# Side-chain replacements in a minibinder against inosose dehydratase

Target, bacterial inosose dehydratase: MTLCVKAHVGAAIWNTPTTLKVMEAVTSPAFGIDMDPSHIYRGGENPVEALAAVVHRVKHVHIRDCKGRQMNPGKPEMQANGRGDIDLLGYVRVLHENGYTGPLDLEVIGAKEYSVVQCAVIAAESRGHMQACLQACGAR

Starting binder: FTLILTFSPTLSVDAVIRILKAAVKEVEALIAAGKGGPKDAPKSTNRVKRVLAKQLKKEGSDQSPDDVVQLVLPLN

Computed backbone of the complex, before any changes:
Amino acid sequence: MTLCVKAHVGAAIWNTPTTLKVMEAVTSPAFGIDMDPSHIYRGGENPVEALAAVVHRVKHVHIRDCKGRQMNPGKPEMQANGRGDIDLLGYVRVLHENGYTGPLDLEVIGAKEYSVVQCAVIAAESRGHMQACLQACGAR
Amino acid sequence: FTLILTFSPTLSVDAVIRILKAAVKEVEALIAAGKGGPKDAPKSTNRVKRVLAKQLKKEGSDQSPDDVVQLVLPLN
Repeated sequence: MTLCVKAHVGAAIWNTPTTLKVMEAVTSPAFGIDMDPSHIYRGGENPVEALAAVVHRVKHVHIRDCKGRQMNPGKPEMQANGRGDIDLLGYVRVLHENGYTGPLDLEVIGAKEYSVVQCAVIAAESRGHMQACLQACGAR
Repeated sequence: FTLILTFSPTLSVDAVIRILKAAVKEVEALIAAGKGGPKDAPKSTNRVKRVLAKQLKKEGSDQSPDDVVQLVLPLN
């Protein structure tokens, strides 16, 4: 089992400085960071740079895009990977180059009232974009 | 399996560190006892949540452990 703190916009741990303080204080190999580029971006930082600073302790990734830097991530369709402002190719490249083999979990919020078909379209588009990013970063 | 923790902004970074150190100690004990596998996830998660409940109350937080913890199980 692994214990992670999530760097989450609006939470106590929400950016690179607060994440680094935790990483320095909690050194157990059972502990790591959960990174989500949407939360880092909406918190005012560059997601690729923030990831690079902490990637050696990242043990879980939630992956999602967003348009703009609002506390709320916007409509579910605007959270689909490839639809927002985040350099997801650069994010995936940092993960790949630093040997990350852990989970990449898609998390879209606010879709409770959406149909199964709408949710499936968002998920399929998001997975397709991430597949393209992975292919661009690795040998086939 | 992974336990993902998100803490209220009313907690200081130092308070979060104290809570995390207590939670990690319980996680290490569960691993050492052979209870860190997916089949033990419900029971081991509840043990970590009990530690969190005590620590959150000690730090003056009204968050419940259920609001703090997301359990992520491997598929398959």

All structures and changes in binding described here were computed, not measured.

1. Replacing I with N at binder position 31 was predicted to be neutral. N31 kept the isoleucine's contact with target M1 and added a hydrogen bond to its backbone, without evident benefit. The starting binder remained the parent, the best design so far and the basis for the next variant.

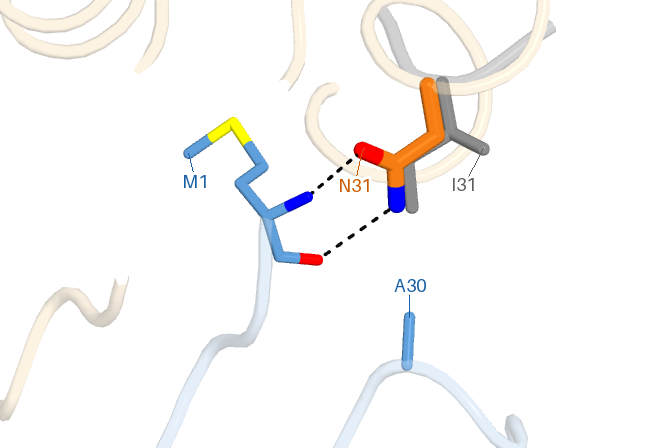
I to N at position 31 beside target M1 and A30, with the old side chain gray, the new one orange and target residues blue. These views use one predicted model apiece and draw its polar contacts as dashes; the text goes by what most predictions agree on, which may be fewer bonds.

2. The variant with L to I at position 3 performed like the parent in the predictions. I3 preserved the strand's backbone hydrogen bonds to target T2 and C4 and still lay against target L3, although it lost contact with target M1.

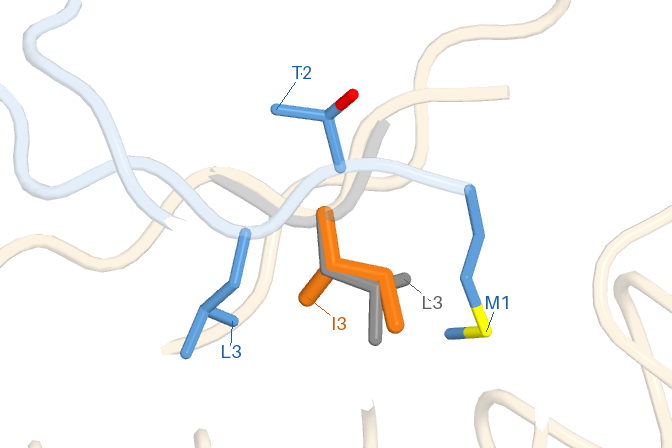
L to I at position 3, with target M1, T2 and L3.

3. The binder bearing I to N at position 4, T to Y at position 6 and E to F at position 28 was predicted to underperform the parent. N4 hydrogen-bonded to target D34 but left K6 and H60, while Y6 reached target A11 as well as H8. F28 exchanged a hydrogen bond to target S28 for packing along S28, P29 and A30. The lost interactions may have outweighed the new ones, but no single replacement could be blamed.

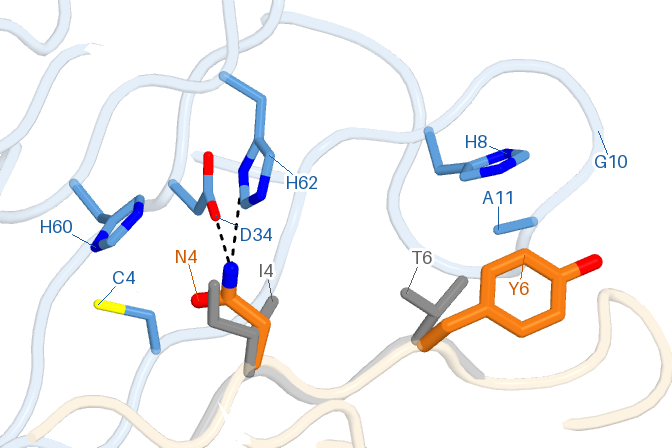
I to N at position 4 and T to Y at position 6, with target H8, A11, D34 and H60.

4. With F to Q at position 7, predicted affinity was lower. In the loop after the first strand, Q7 retained contact with target V5 and hydrogen-bonded to the backbone of target K6, A12 and I13. However, binder T2, I4 and L5 each lost a contact, suggesting that the aromatic ring had helped seat the strand.

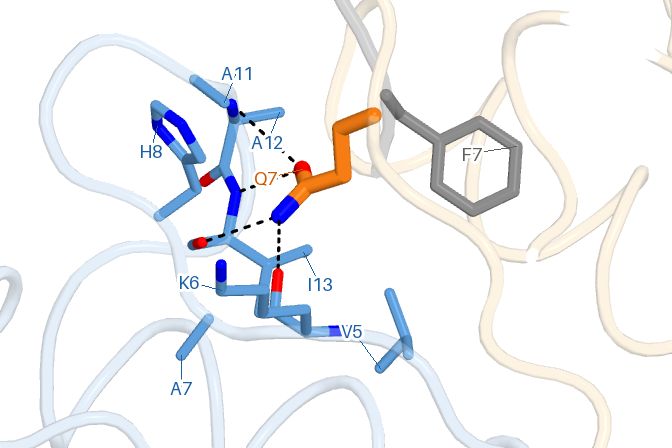
F to Q at position 7, with target V5, K6, A12 and I13.

5. Together, L to I at position 3, G to S at position 37 and V to Q at position 72 made little difference to computed binding. I3 again lost target M1, and S37 made no lasting contact. On the second strand, Q72 rested against target H60 and hydrogen-bonded to H62 and D105, where valine had only grazed the surface. The parent was retained.

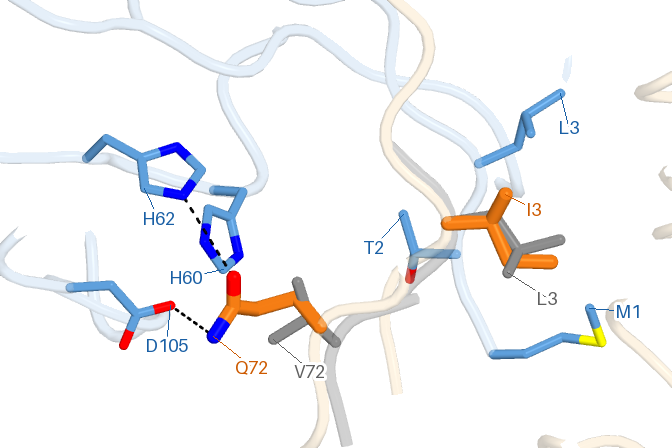
L to I at position 3 and V to Q at position 72, with target M1, L3, H60, H62 and D105.

6. In the variant with L to F at position 30, predicted recognition of the target was intact. The leucine had leaned on target M1 from the first helix, whereas the ring only brushed it, so this contact appeared dispensable.

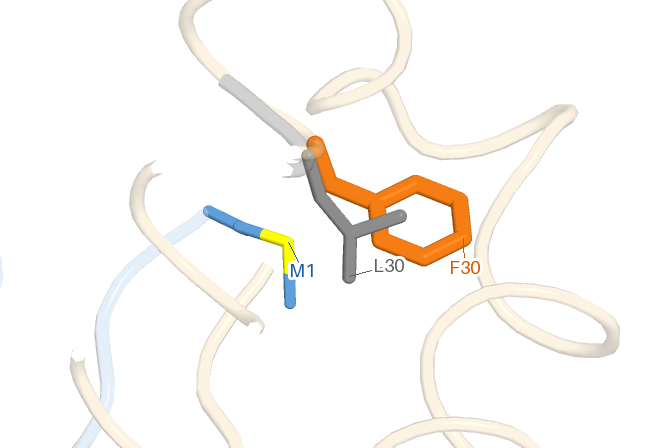
L to F at position 30, with target M1.

7. The replacement of F with W at position 1 was modelled as neutral. The larger ring likewise lay against target M1, and the backbone bond to target T2 persisted. Extra aromatic bulk seemed to offer nothing here.

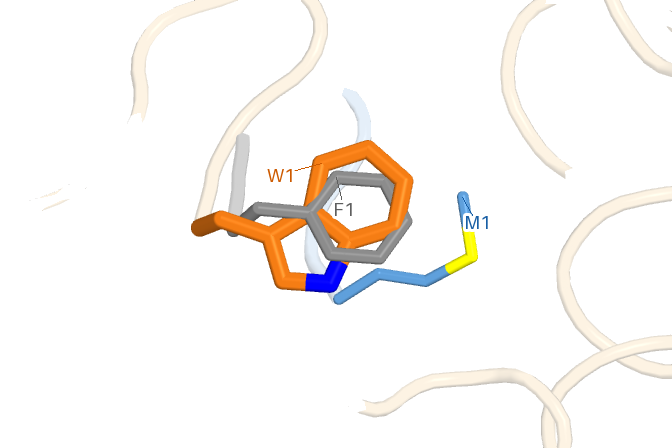
F to W at position 1, with target M1.

8. With P to S at position 9, the binder was predicted to match the parent. Serine kept contact with target A11 but not G10, suggesting that this loop did not depend on proline's rigidity.

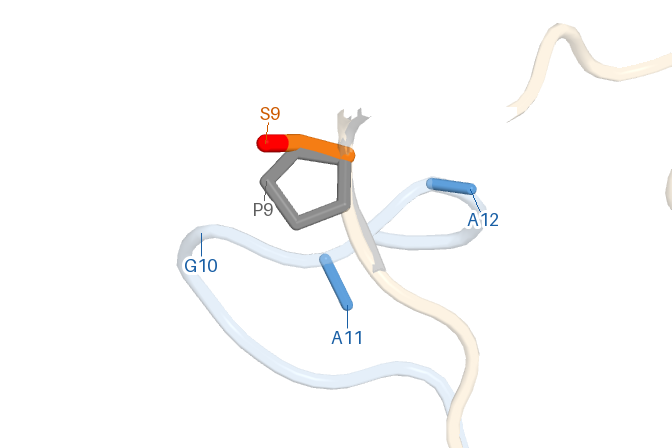
P to S at position 9, with target G10, A11 and A12.

9. The binder bearing Q to S at position 70 was computed to perform like the parent. Q70 had only skimmed target H62, so little was probably at stake when the shorter serine fell out of contact.

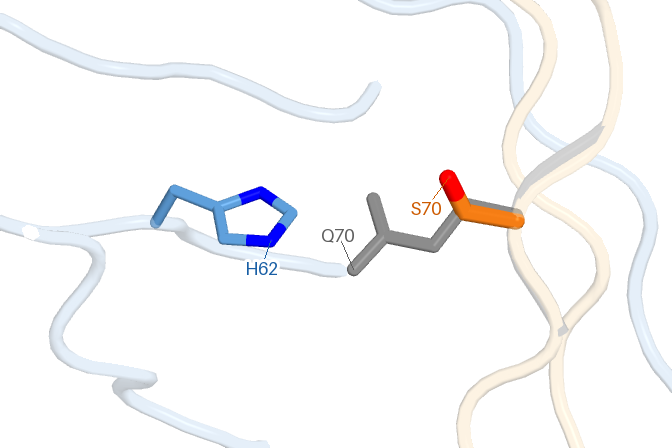
Q to S at position 70, with target H62.

10. After F to I at position 1, I to S at position 4 and V to N at position 13, expected affinity was about unchanged. I1 kept the phenylalanine's contacts, S4 traded its packing for a hydrogen bond to target D34, and N13 touched target K21 but no longer I13 or T18. New contacts from binder V24 to target S28 and A30 may have helped offset the losses.

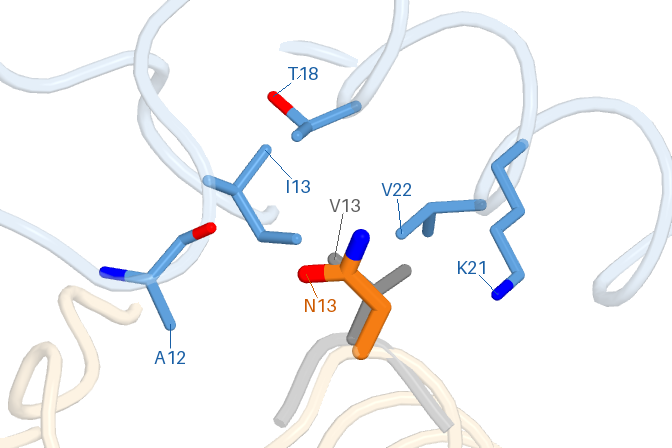
V to N at position 13, with target I13, T18 and K21.

11. Combining I to V at position 4, L to H at position 20 and A to Y at position 23 made predicted binding far worse. V4 met target H62 instead of H60, and Y23 settled against target L3, which binder V24 ceased to touch. H20 contacted target V5 and V26 in addition to the leucine's partner, F31. Placing a polar ring among these nonpolar residues was a plausible cost, although its effect was not isolated.

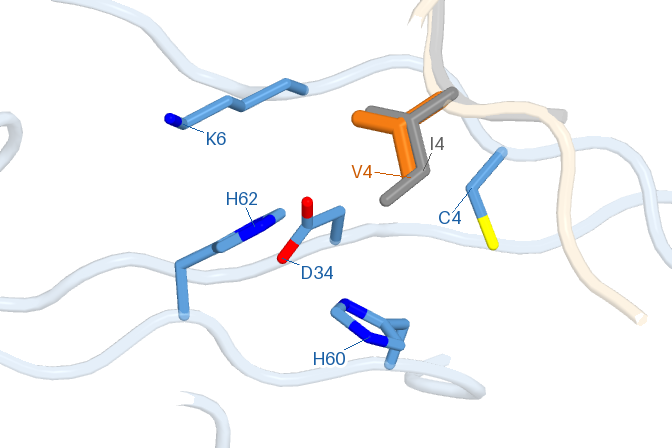
I to V at position 4, with target K6, D34, H60 and H62.

12. In the variant with F to R at position 1, predicted recognition was better. R1 kept the backbone bond to target T2 but gave up the ring's contact with target M1. Binder V72 gained contact with target H60, as it also had in neutral and poorer variants, while binder T2, V24 and L30 lost contacts. These changes did not explain the gain; a polar side chain may simply have suited the chain end. This variant became the parent.

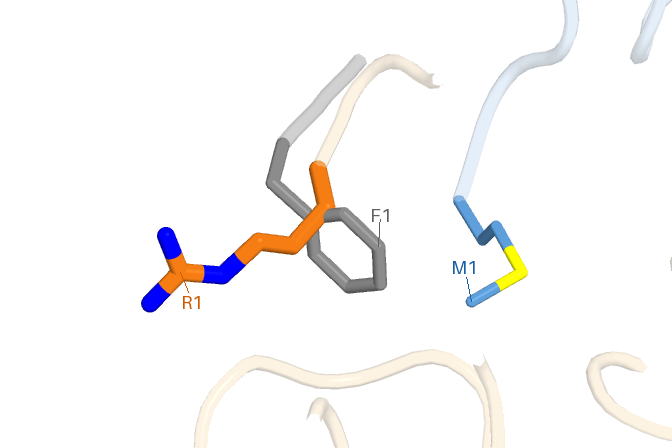
F to R at position 1, with target M1.

13. Replacing T with R at position 45 was predicted to be neutral relative to the new parent. Both side chains, on the second helix, made only glancing contact with target M1, and the added charge found no target partner.

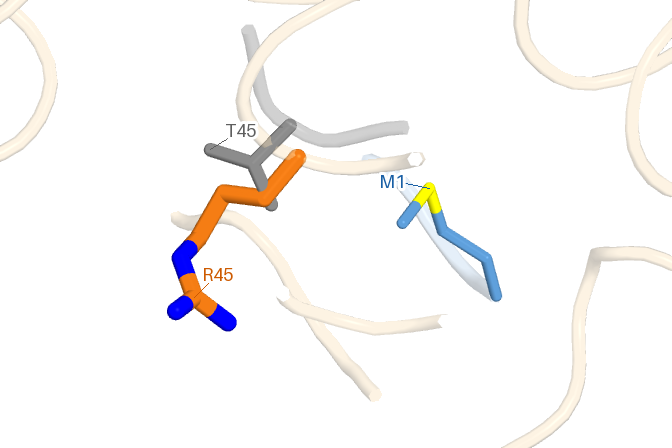
T to R at position 45, with target M1.

14. The variant with R to Q at position 1, L to I at position 3 and V to Q at position 72 outperformed the parent in the predictions. Q1 maintained the backbone bond to target T2, and Q72 added hydrogen bonds to target H60 and H62, suitable partners for an amide. Binder I3, L30 and I31 gained contact with target M1, and binder V24 with target L3. Because the replacements at positions 3 and 72 had appeared in the neutral variant 5, the gain may have depended on position 1. All three were carried forward.

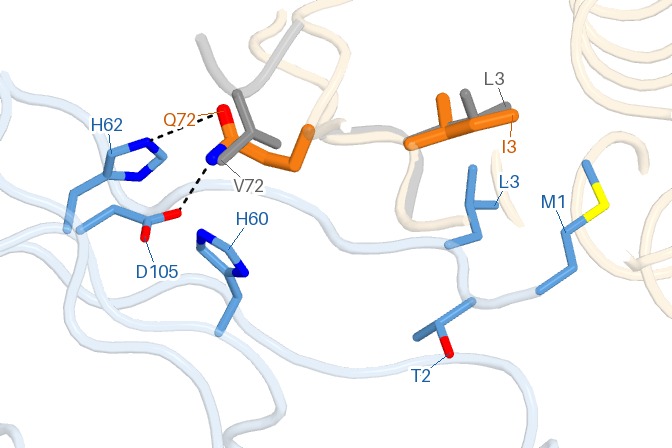
L to I at position 3 and V to Q at position 72, with target M1, L3, H60 and H62.

15. The binder bearing Q to L at position 1, I to W at position 17 and E to N at position 28 was predicted to underperform this parent. L1 touched target M1 as binder I3 withdrew from it, and N28 preserved the hydrogen bond to target S28. Whereas I17 had spanned target K21, V22 and A25, W17 met only A25. A poorer fit against that helix, the nonpolar chain end, or both could have contributed.

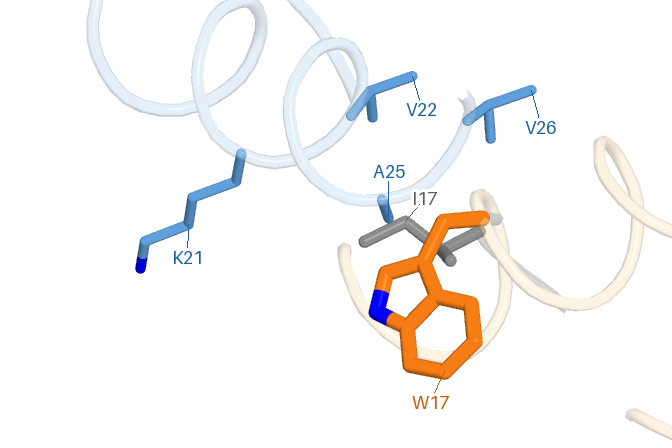
I to W at position 17, with target K21, V22 and A25.

16. With Q to F at position 1, L to A at position 20 and G to D at position 36, predicted affinity was far lower. Binder F1 and D36 both lay against target M1. L20 had nestled against target V5 and F31, but A20 scarcely reached the surface. An underfilled hydrophobic patch was a likely contributor, consistent with variant 11, though position 20 was again not changed alone.

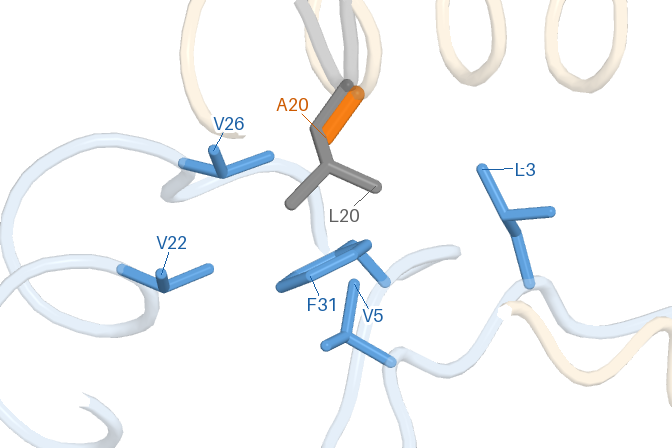
L to A at position 20, with target L3, V5, V26 and F31.

17. Replacing I with V at position 3 made no appreciable difference to modelled binding. V3 lost target M1 but kept target L3 and the backbone bonds to target T2 and C4, which apparently sufficed. Binder Q72 also lost its hydrogen bond to target H62 without evident cost. The parent kept I3.

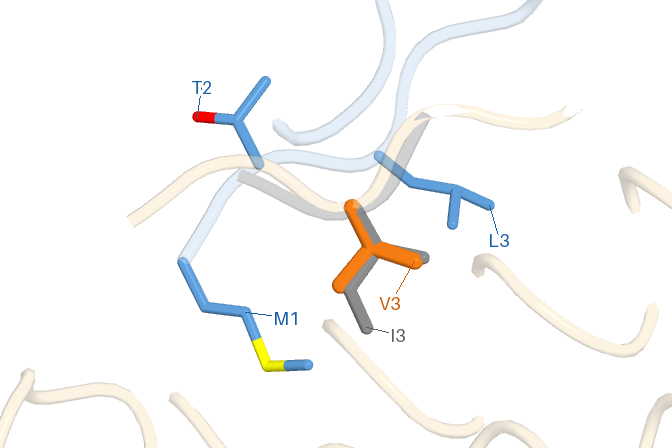
I to V at position 3, with target M1, T2 and L3.

The best design was variant 14, which was predicted to bind far better than the starting binder and had a confidently modelled interface. It differed from the start by F to Q at position 1, L to I at position 3 and V to Q at position 72.

Final binder: QTIILTFSPTLSVDAVIRILKAAVKEVEALIAAGKGGPKDAPKSTNRVKRVLAKQLKKEGSDQSPDDVVQLQLPLN

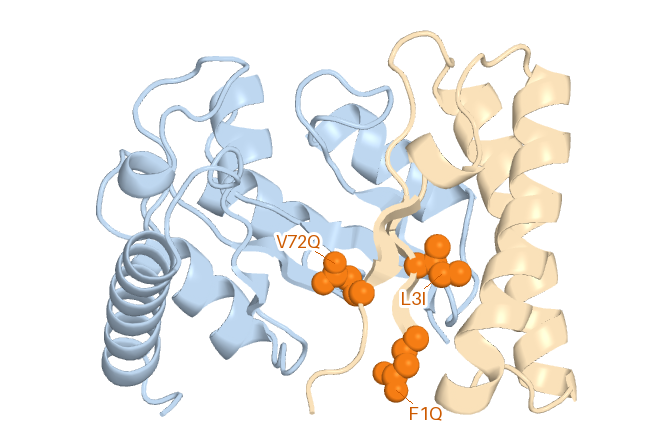
The final complex, with the target pale blue, the binder pale orange and the side chains that differ from the start as orange spheres.

The predictions favored a binder whose first strand paired, through the backbone at positions 1, 3 and 5, with target T2, C4 and K6. Position 1 did best with polar R or Q, while position 3 accepted aliphatic L, I or V. Phenylalanine at position 7, against target V5, was preferred to glutamine despite the latter's extra hydrogen bonds. On the first helix, medium-sized aliphatic residues at positions 13, 17, 20 and 24 covered the target's helix and the hydrophobic patch around its L3, V5 and F31. Glutamine at position 72 was compatible with target H60 and H62, although its separate benefit was not established, and binder positions 9, 30, 31, 45 and 70 tolerated the replacements tried.

The changes to avoid, judging from combined replacements, were chiefly a polar or very small residue in place of binder L20 and, more tentatively, bulky aromatics at positions 6, 17, 23 and 28. Overall, the predictions favored preserving well-fitted nonpolar packing over merely adding hydrogen bonds.